# Substitutions in a minibinder against a DUF1579 protein

The target was a DUF1579 domain-containing protein from Bacteroidota, possibly one domain of a longer chain. Its site consisted largely of strands and loops, with several exposed aromatic side chains.

Target: MAANHSLSGQWLGEFIYGSEFGDELHGEKVSFRLFLRDKGNYEFEGTSVDIEGIHANFDEAIIKGFMDDHHISFTKEYSTYYVIDEEGNSTIDKGQAPRLSYSGEFNYNLKKFSGDWELIANEKLFGDGSFVDIFTGTWEMMKDD

Starting 74-residue minibinder: VRIPAPVIRNSLHASGNVKFRFIPDNSDDDDDDAKYYDFDVNLDTFTISVFNPDDDDIDDALESLLEFLAELYQ

This is the structural model for those sequences.
């Protein structure tokens, strides 16, 4: 349904922090704007900028993804990563960059995408493998013509 | 970037929901998708939920998680 050229353009959305971020962030929203361009073969690319919300990152992020049928999947990669310590101070993360993935589906009646995202961070070697922390949330976006 | 608040090992970690992914060593040798296990740990009820509980290797991964939690919450 969502033809590739219907993805091209500007989208307005918001994401919501999941419970893994703690009581202060759980349920808090950040609005963002995406600019998408079709690449063919069900693929797309673009950019994202957070607009407003707690810990919004105003740096431009790179978007790469694909859409198959009603399912959308993309990564969001910010140019800088910040770590918020327990006192609320932010510092630039100079270590392992977190991986940020969005997935969701298009609702034709509401004309919007919605779904979940994952932030993967804090890899630690342990035993016969490694553990990572998974932080999750939800998101939605609509075309902003 | 959305950066999580530092998750510290103190009384704030004594409650709530935390989520871990275990990635075993050498489950595949190369860039093949590595097998991994996701655990949802609720610290208020001491409940661990797993994704694919019938996996033959899940018991080993769960043991690794329990040892990991013991290290985190000494």

Initially, the binder's second strand paired with target S130, V132 and I134, and its helix lay against target F126 and F131. All structures were modelled, and every verdict on binding was a prediction from those models, never a measurement. Each mutant was compared with the incumbent, the best binder up to that point.

## I8V/L72Q

Binder I8, in the first strand, had no steady contact, and helix residue L72 grazed target K124. The pair was predicted to be neutral and was not kept. V8 packed on target Y81 and P98 and made backbone hydrogen bonds with Y82 and I84, while Q72 hydrogen-bonded to K124. These gains left the unchanged outcome unexplained.

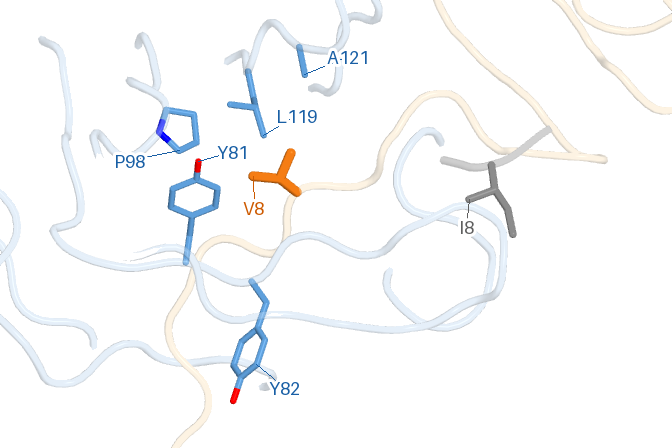
I8V near target Y81, Y82 and P98, with the old binder overlaid on the new pose (old side chain gray, new orange, target residues blue). Each close-up shows one of several predicted models, with close polar atoms joined by dashes; some don't hold up in repeat predictions, and the text doesn't count them.

## V1Q/F68Y

The binder's terminal V1 brushed target Y78 and Y81, while helix residue F68 packed on F126 and F131. This mutant was predicted to be beneficial and became the incumbent. Q1 made no steady contact, but Y68 kept both aromatic partners and added target K124. A hydroxyl may suit that polar neighbor, although neither substitution was tested alone.

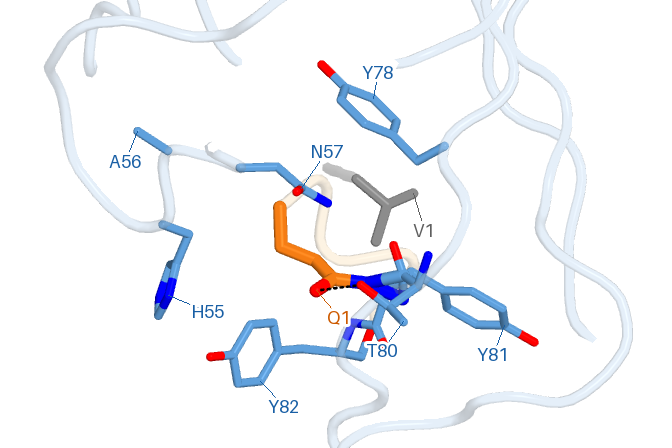
V1Q near target H55, N57, Y78 and Y81.

## I3F

In the incumbent, binder loop residue I3 packed on target H55 and Y82. Phenylalanine was predicted to be neutral, so isoleucine stayed. F3 only skimmed target Y81, suggesting that the ring found no snug seat in this pose.

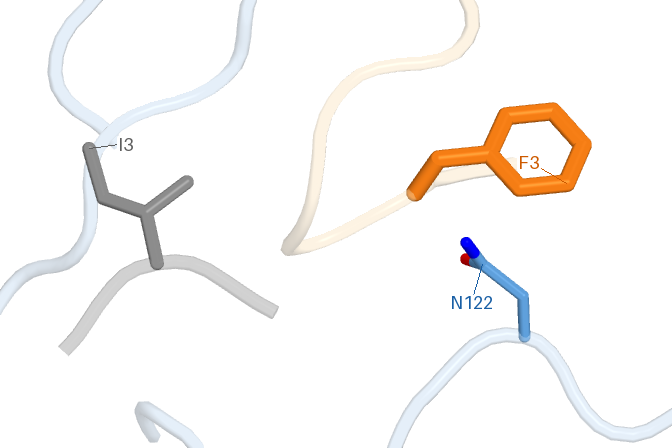
I3F and target N122, with the old binder overlaid on the new pose.

## F22L/L65Y

Binder F22, in the second strand, lay across target G129, S130 and F131, and helix residue L65 also met F131. The combination was predicted to be strongly deleterious. The pose shifted, both new residues touched only F131, and binder Y68 lost target K124. Leucine may have covered the strand less well than a flat ring, or tyrosine may have crowded it.

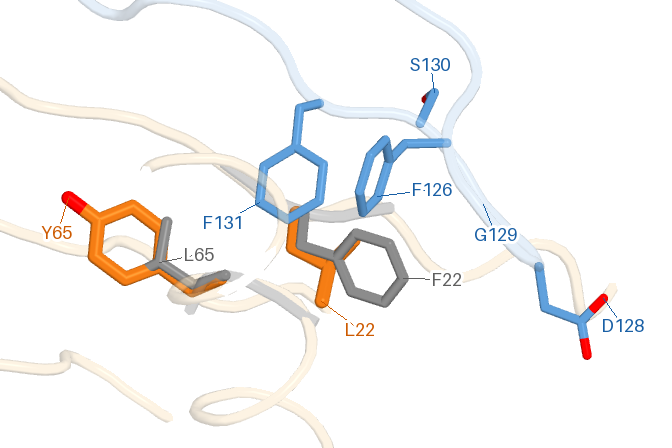
F22L/L65Y beside target F126, G129, S130 and F131.

## A5E/F22I

Binder loop residue A5 lightly touched target I84, and F22 covered G129 through F131. A strongly deleterious effect was predicted. In a shifted pose, E5 packed on target V83 and made a backbone hydrogen bond with I84, while I22 retained only F131. Lost ring coverage was a plausible cause, though the added charge could have contributed.

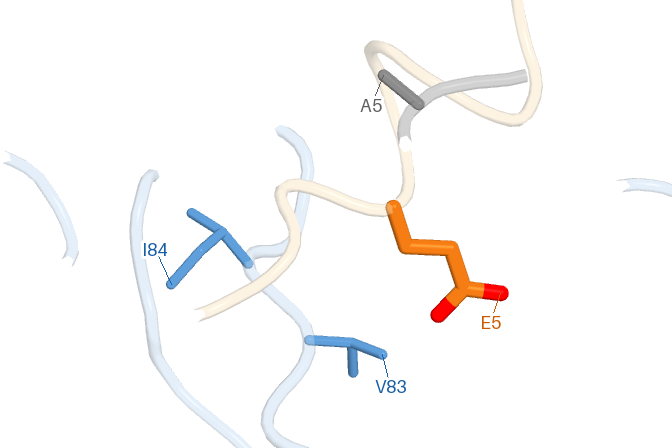
A5E beside target V83 and I84, with the old binder overlaid on the new pose.

## R9I/F22R

R9, in the binder's first strand, grazed target I84, while F22 rested on G129 through F131. This pair was predicted to be severely deleterious. No reliable bound arrangement emerged. A flexible, charged arginine probably replaced the ring poorly, but its effect could not be separated from R9I.

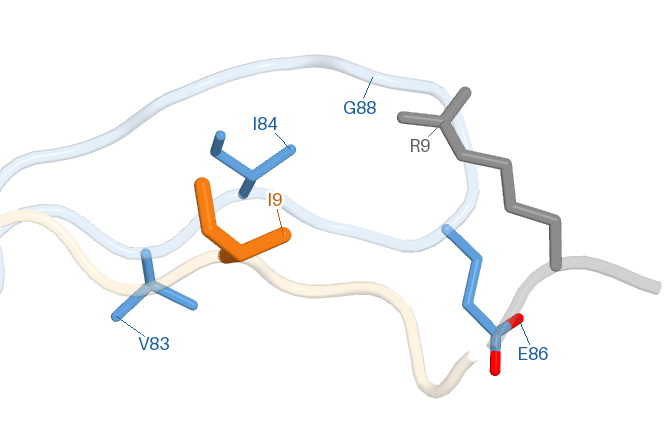
R9I near target V83, I84 and E86, with the mutant overlaid on the earlier pose.

## Q1A

Binder Q1 had no steady partner. Alanine was predicted to be neutral and was not adopted. It also lacked steady contacts, suggesting that the terminal side chain mattered little and that Y68 was the likelier source of the earlier gain.

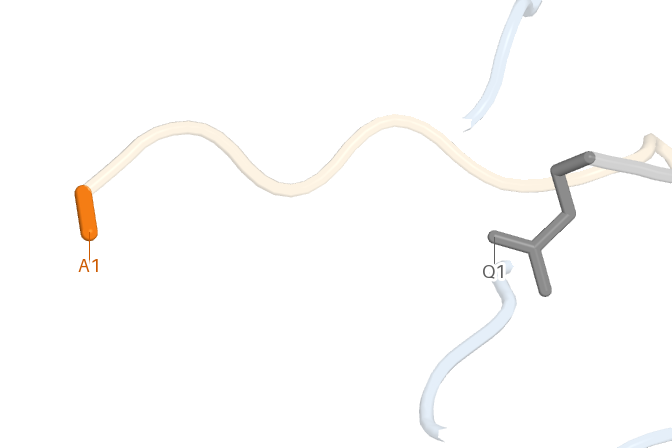
Q1A, with the old binder overlaid on the new pose and no target residue close enough to draw.

## H13K/F20Y

Binder loop residue H13 had no lasting contact, and second-strand F20 skimmed target F131 through I134. The prediction was beneficial, making this the incumbent. K13 brushed target S19, E20 and G22, while Y20 kept the same light contacts. Elsewhere, binder I8 and N10 gained backbone hydrogen bonds with target I84, and A5 gained one to N57. Lysine may have suited the acidic E20, but neither substitution could be credited alone.

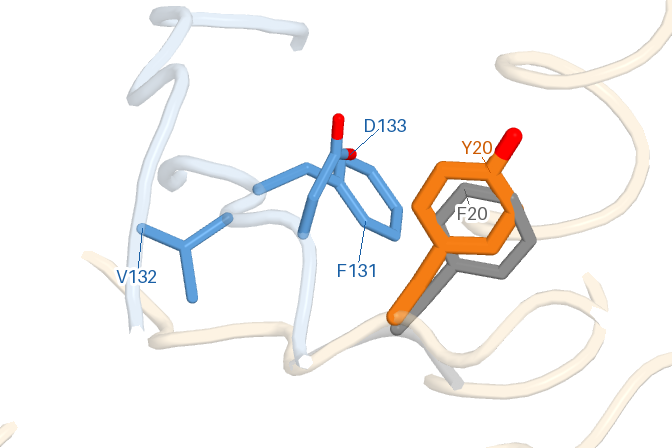
F20Y beside target F131, V132 and D133.

## I8K/F22V

Binder I8 now packed on target Y81, P98, L119 and A121, with backbone hydrogen bonds to Y82 and I84. F22 still covered G129 through F131. Replacing both was predicted to be strongly deleterious. The model yielded no dependable pose, perhaps because lysine brought charge into a hydrophobic patch while valine removed a broad packing surface.

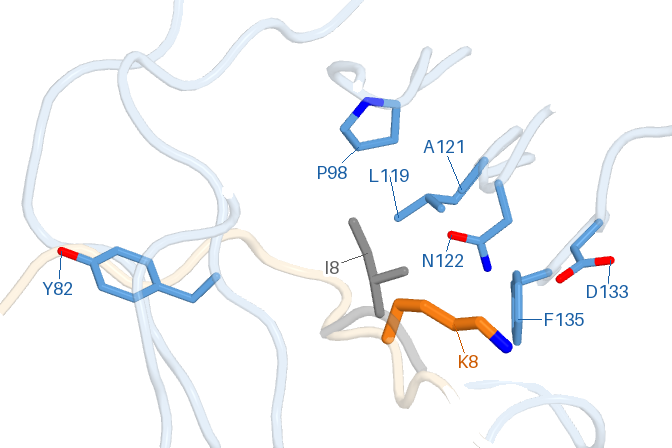
I8K near target Y82, P98, L119 and A121.

## F22W/P24F

In the binder's second strand, F22 packed on target G129 through F131, and P24 brushed D128 and G129. These larger rings were predicted to be deleterious. W22 lost G129, F24 only grazed D128, and binder D25 lost its backbone hydrogen bond with target D128. Extra bulk or the removal of proline may have disturbed the strand's end.

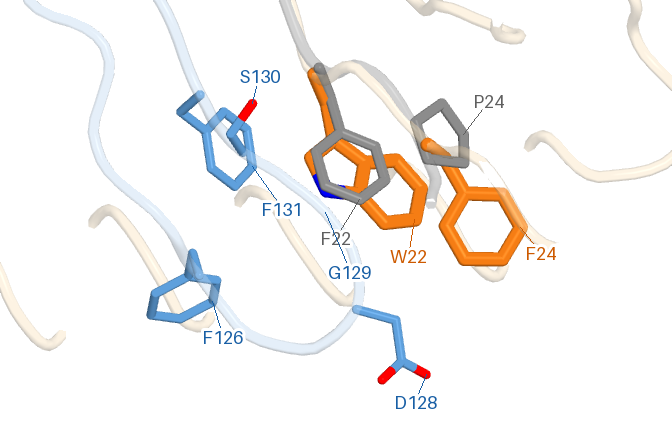
F22W/P24F beside target D128, G129, S130 and F131.

## A5S

Binder A5 hydrogen-bonded through its backbone to target H55 and N57. Serine was predicted to be neutral, and alanine stayed. S5 kept the H55 bond and exchanged N57 for target Y17, apparently an even trade.

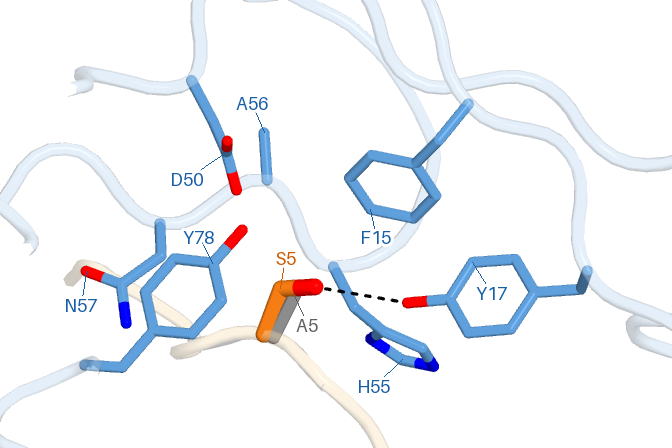
A5S near target Y17, H55 and N57.

## I3F, with K13 and Y20 present

Binder I3 still packed on target H55 and Y82. This time phenylalanine was predicted to be beneficial, and it joined the incumbent. F3 packed on target E24, L25, I84 and S90, with a backbone hydrogen bond to H55. Binder R2 also gained contacts with target I54. The contrast with the earlier I3F suggested that the ring helped only when the surrounding pose gave it a seat.

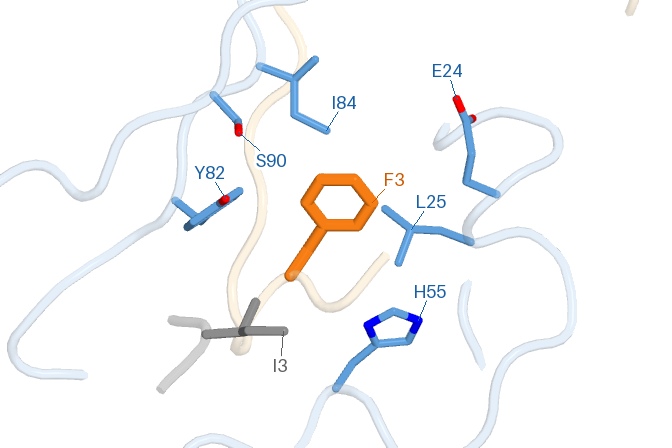
I3F among target E24, L25, H55, I84 and S90, with the old binder overlaid on the new pose.

## L72I

Binder helix residue L72 barely reached target K124. The swap was predicted to be neutral and was not retained. I72 had no steady contact, consistent with a peripheral position.

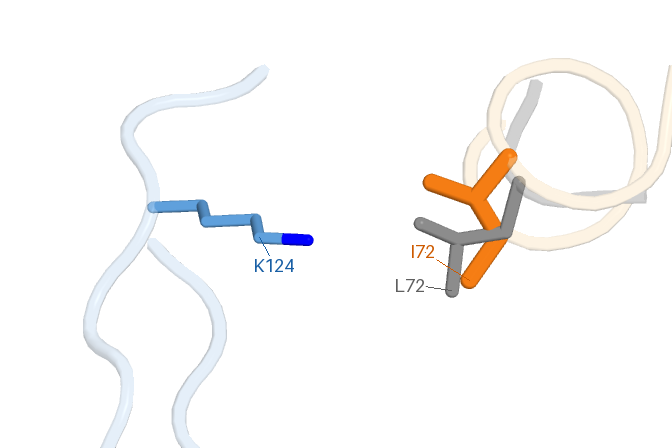
L72I near target K124.

## Y68V

Y68, on the binder's helix, packed against target K124, F126 and F131. Valine alone was predicted to be strongly deleterious. No credible pose remained. Valine was probably too short to span these partners, and its branched side chain is also less suited to a helix.

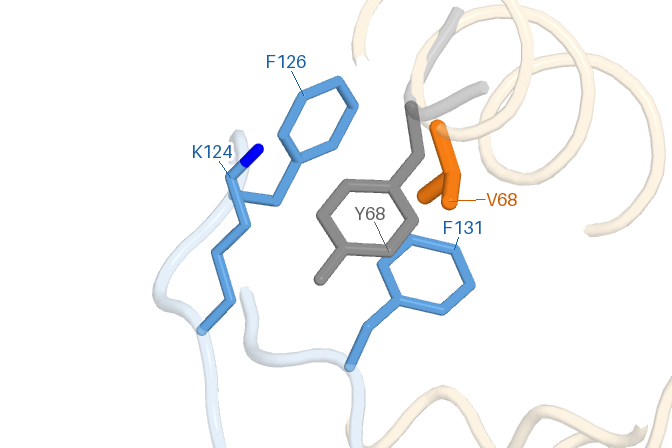
Y68V beside target K124, F126 and F131.

## V7A/N17Q

Binder V7, in the first strand, packed on target L25 and I84, while second-strand N17 brushed S19 and E20. Together the substitutions were predicted to be deleterious. A7 kept only I84, Q17 retained the same light contacts, and binder R2 lost target I54 and A56. Reduced hydrophobic packing at position 7 seemed the likelier cause.

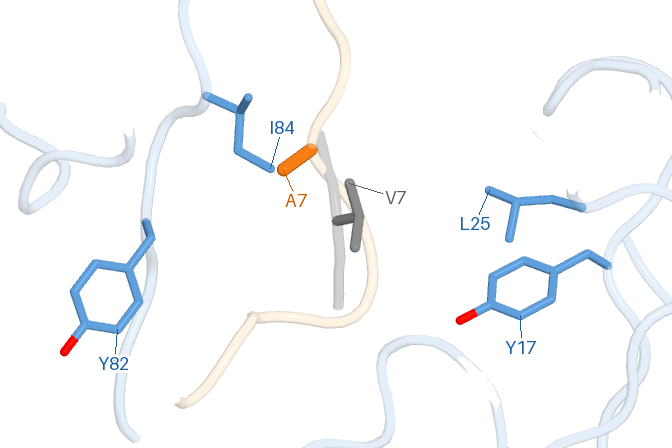
V7A near target Y17, L25, Y82 and I84.

## R2I/V18L

Binder loop residue R2 packed on target I54 and hydrogen-bonded to the backbones of I54 and A56. Second-strand V18 had no steady partner. The predicted effect was deleterious. The pose moved, I2 packed on target H55, L18 remained unengaged, and binder F3 lost its H55 bond and I84 packing. Isoleucine's side chain cannot donate hydrogen bonds, which may have loosened this loop.

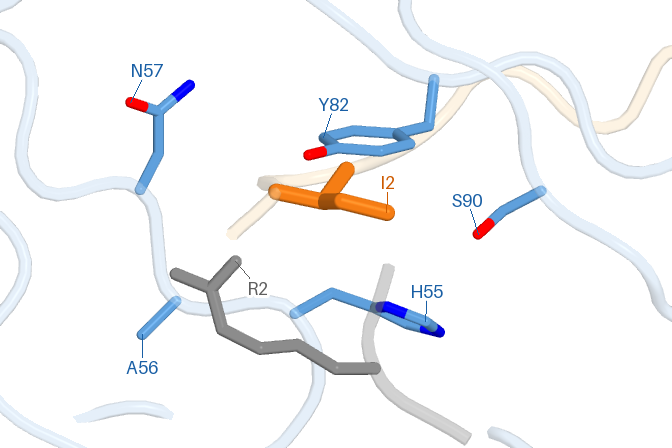
R2I near target H55, A56 and N57, with the old binder overlaid on the new pose.

## N10W/S64K

Binder loop residue N10 made a backbone hydrogen bond with target I84, and helix residue S64 skimmed F126 and F131. This mutant was predicted to be deleterious. K64 formed a salt bridge with target D128 and packed on F131, but W10 had no steady contact, and binder R2 lost target I54 and A56. Those losses may have outweighed the new charge pair.

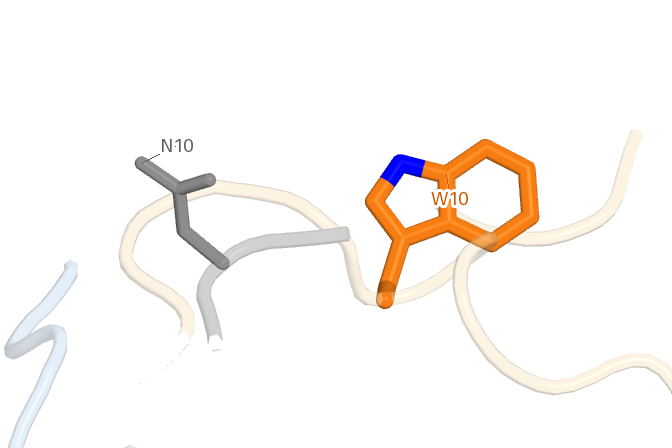
N10W, with the old binder overlaid on the new pose and no target residue close enough to draw.

## The resulting design

The best design carried V1Q/I3F/H13K/F20Y/F68Y. It had a confidently modelled interface and was predicted to bind far better than the start.

Final minibinder: QRFPAPVIRNSLKASGNVKYRFIPDNSDDDDDDAKYYDFDVNLDTFTISVFNPDDDDIDDALESLLEYLAELYQ

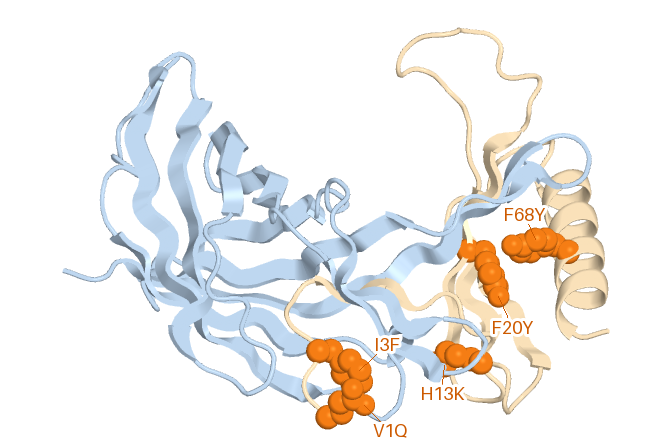
The final complex, with the target pale blue, the binder pale orange and side chains that differ from the start as orange spheres.

## What the predictions favored

The predictions favored backbone pairing in two places: binder I8 and N10 with target Y82 and I84, and binder K19, R21, I23 and D25 with target I134, V132, S130 and D128. Binder K19 and R21 also formed salt bridges with target E20 and E118, although neither was varied.

Aromatic side chains were favored around target F126 and F131. Binder Y68 had the clearest support. F22 also appeared important, since every mutant replacing it fared worse, though each carried a second substitution. Near the binder's N-terminus, the models preferred a hydrogen-bond donor at position 2, a well-seated phenylalanine at 3, and hydrophobic residues at 7 and 8. Positions 1 and 72 tolerated the replacements tried.

The results argued against shrinking position 68 and, less directly, against replacing F22, placing charge at position 8, or gaining a side-chain contact at the expense of backbone hydrogen bonds.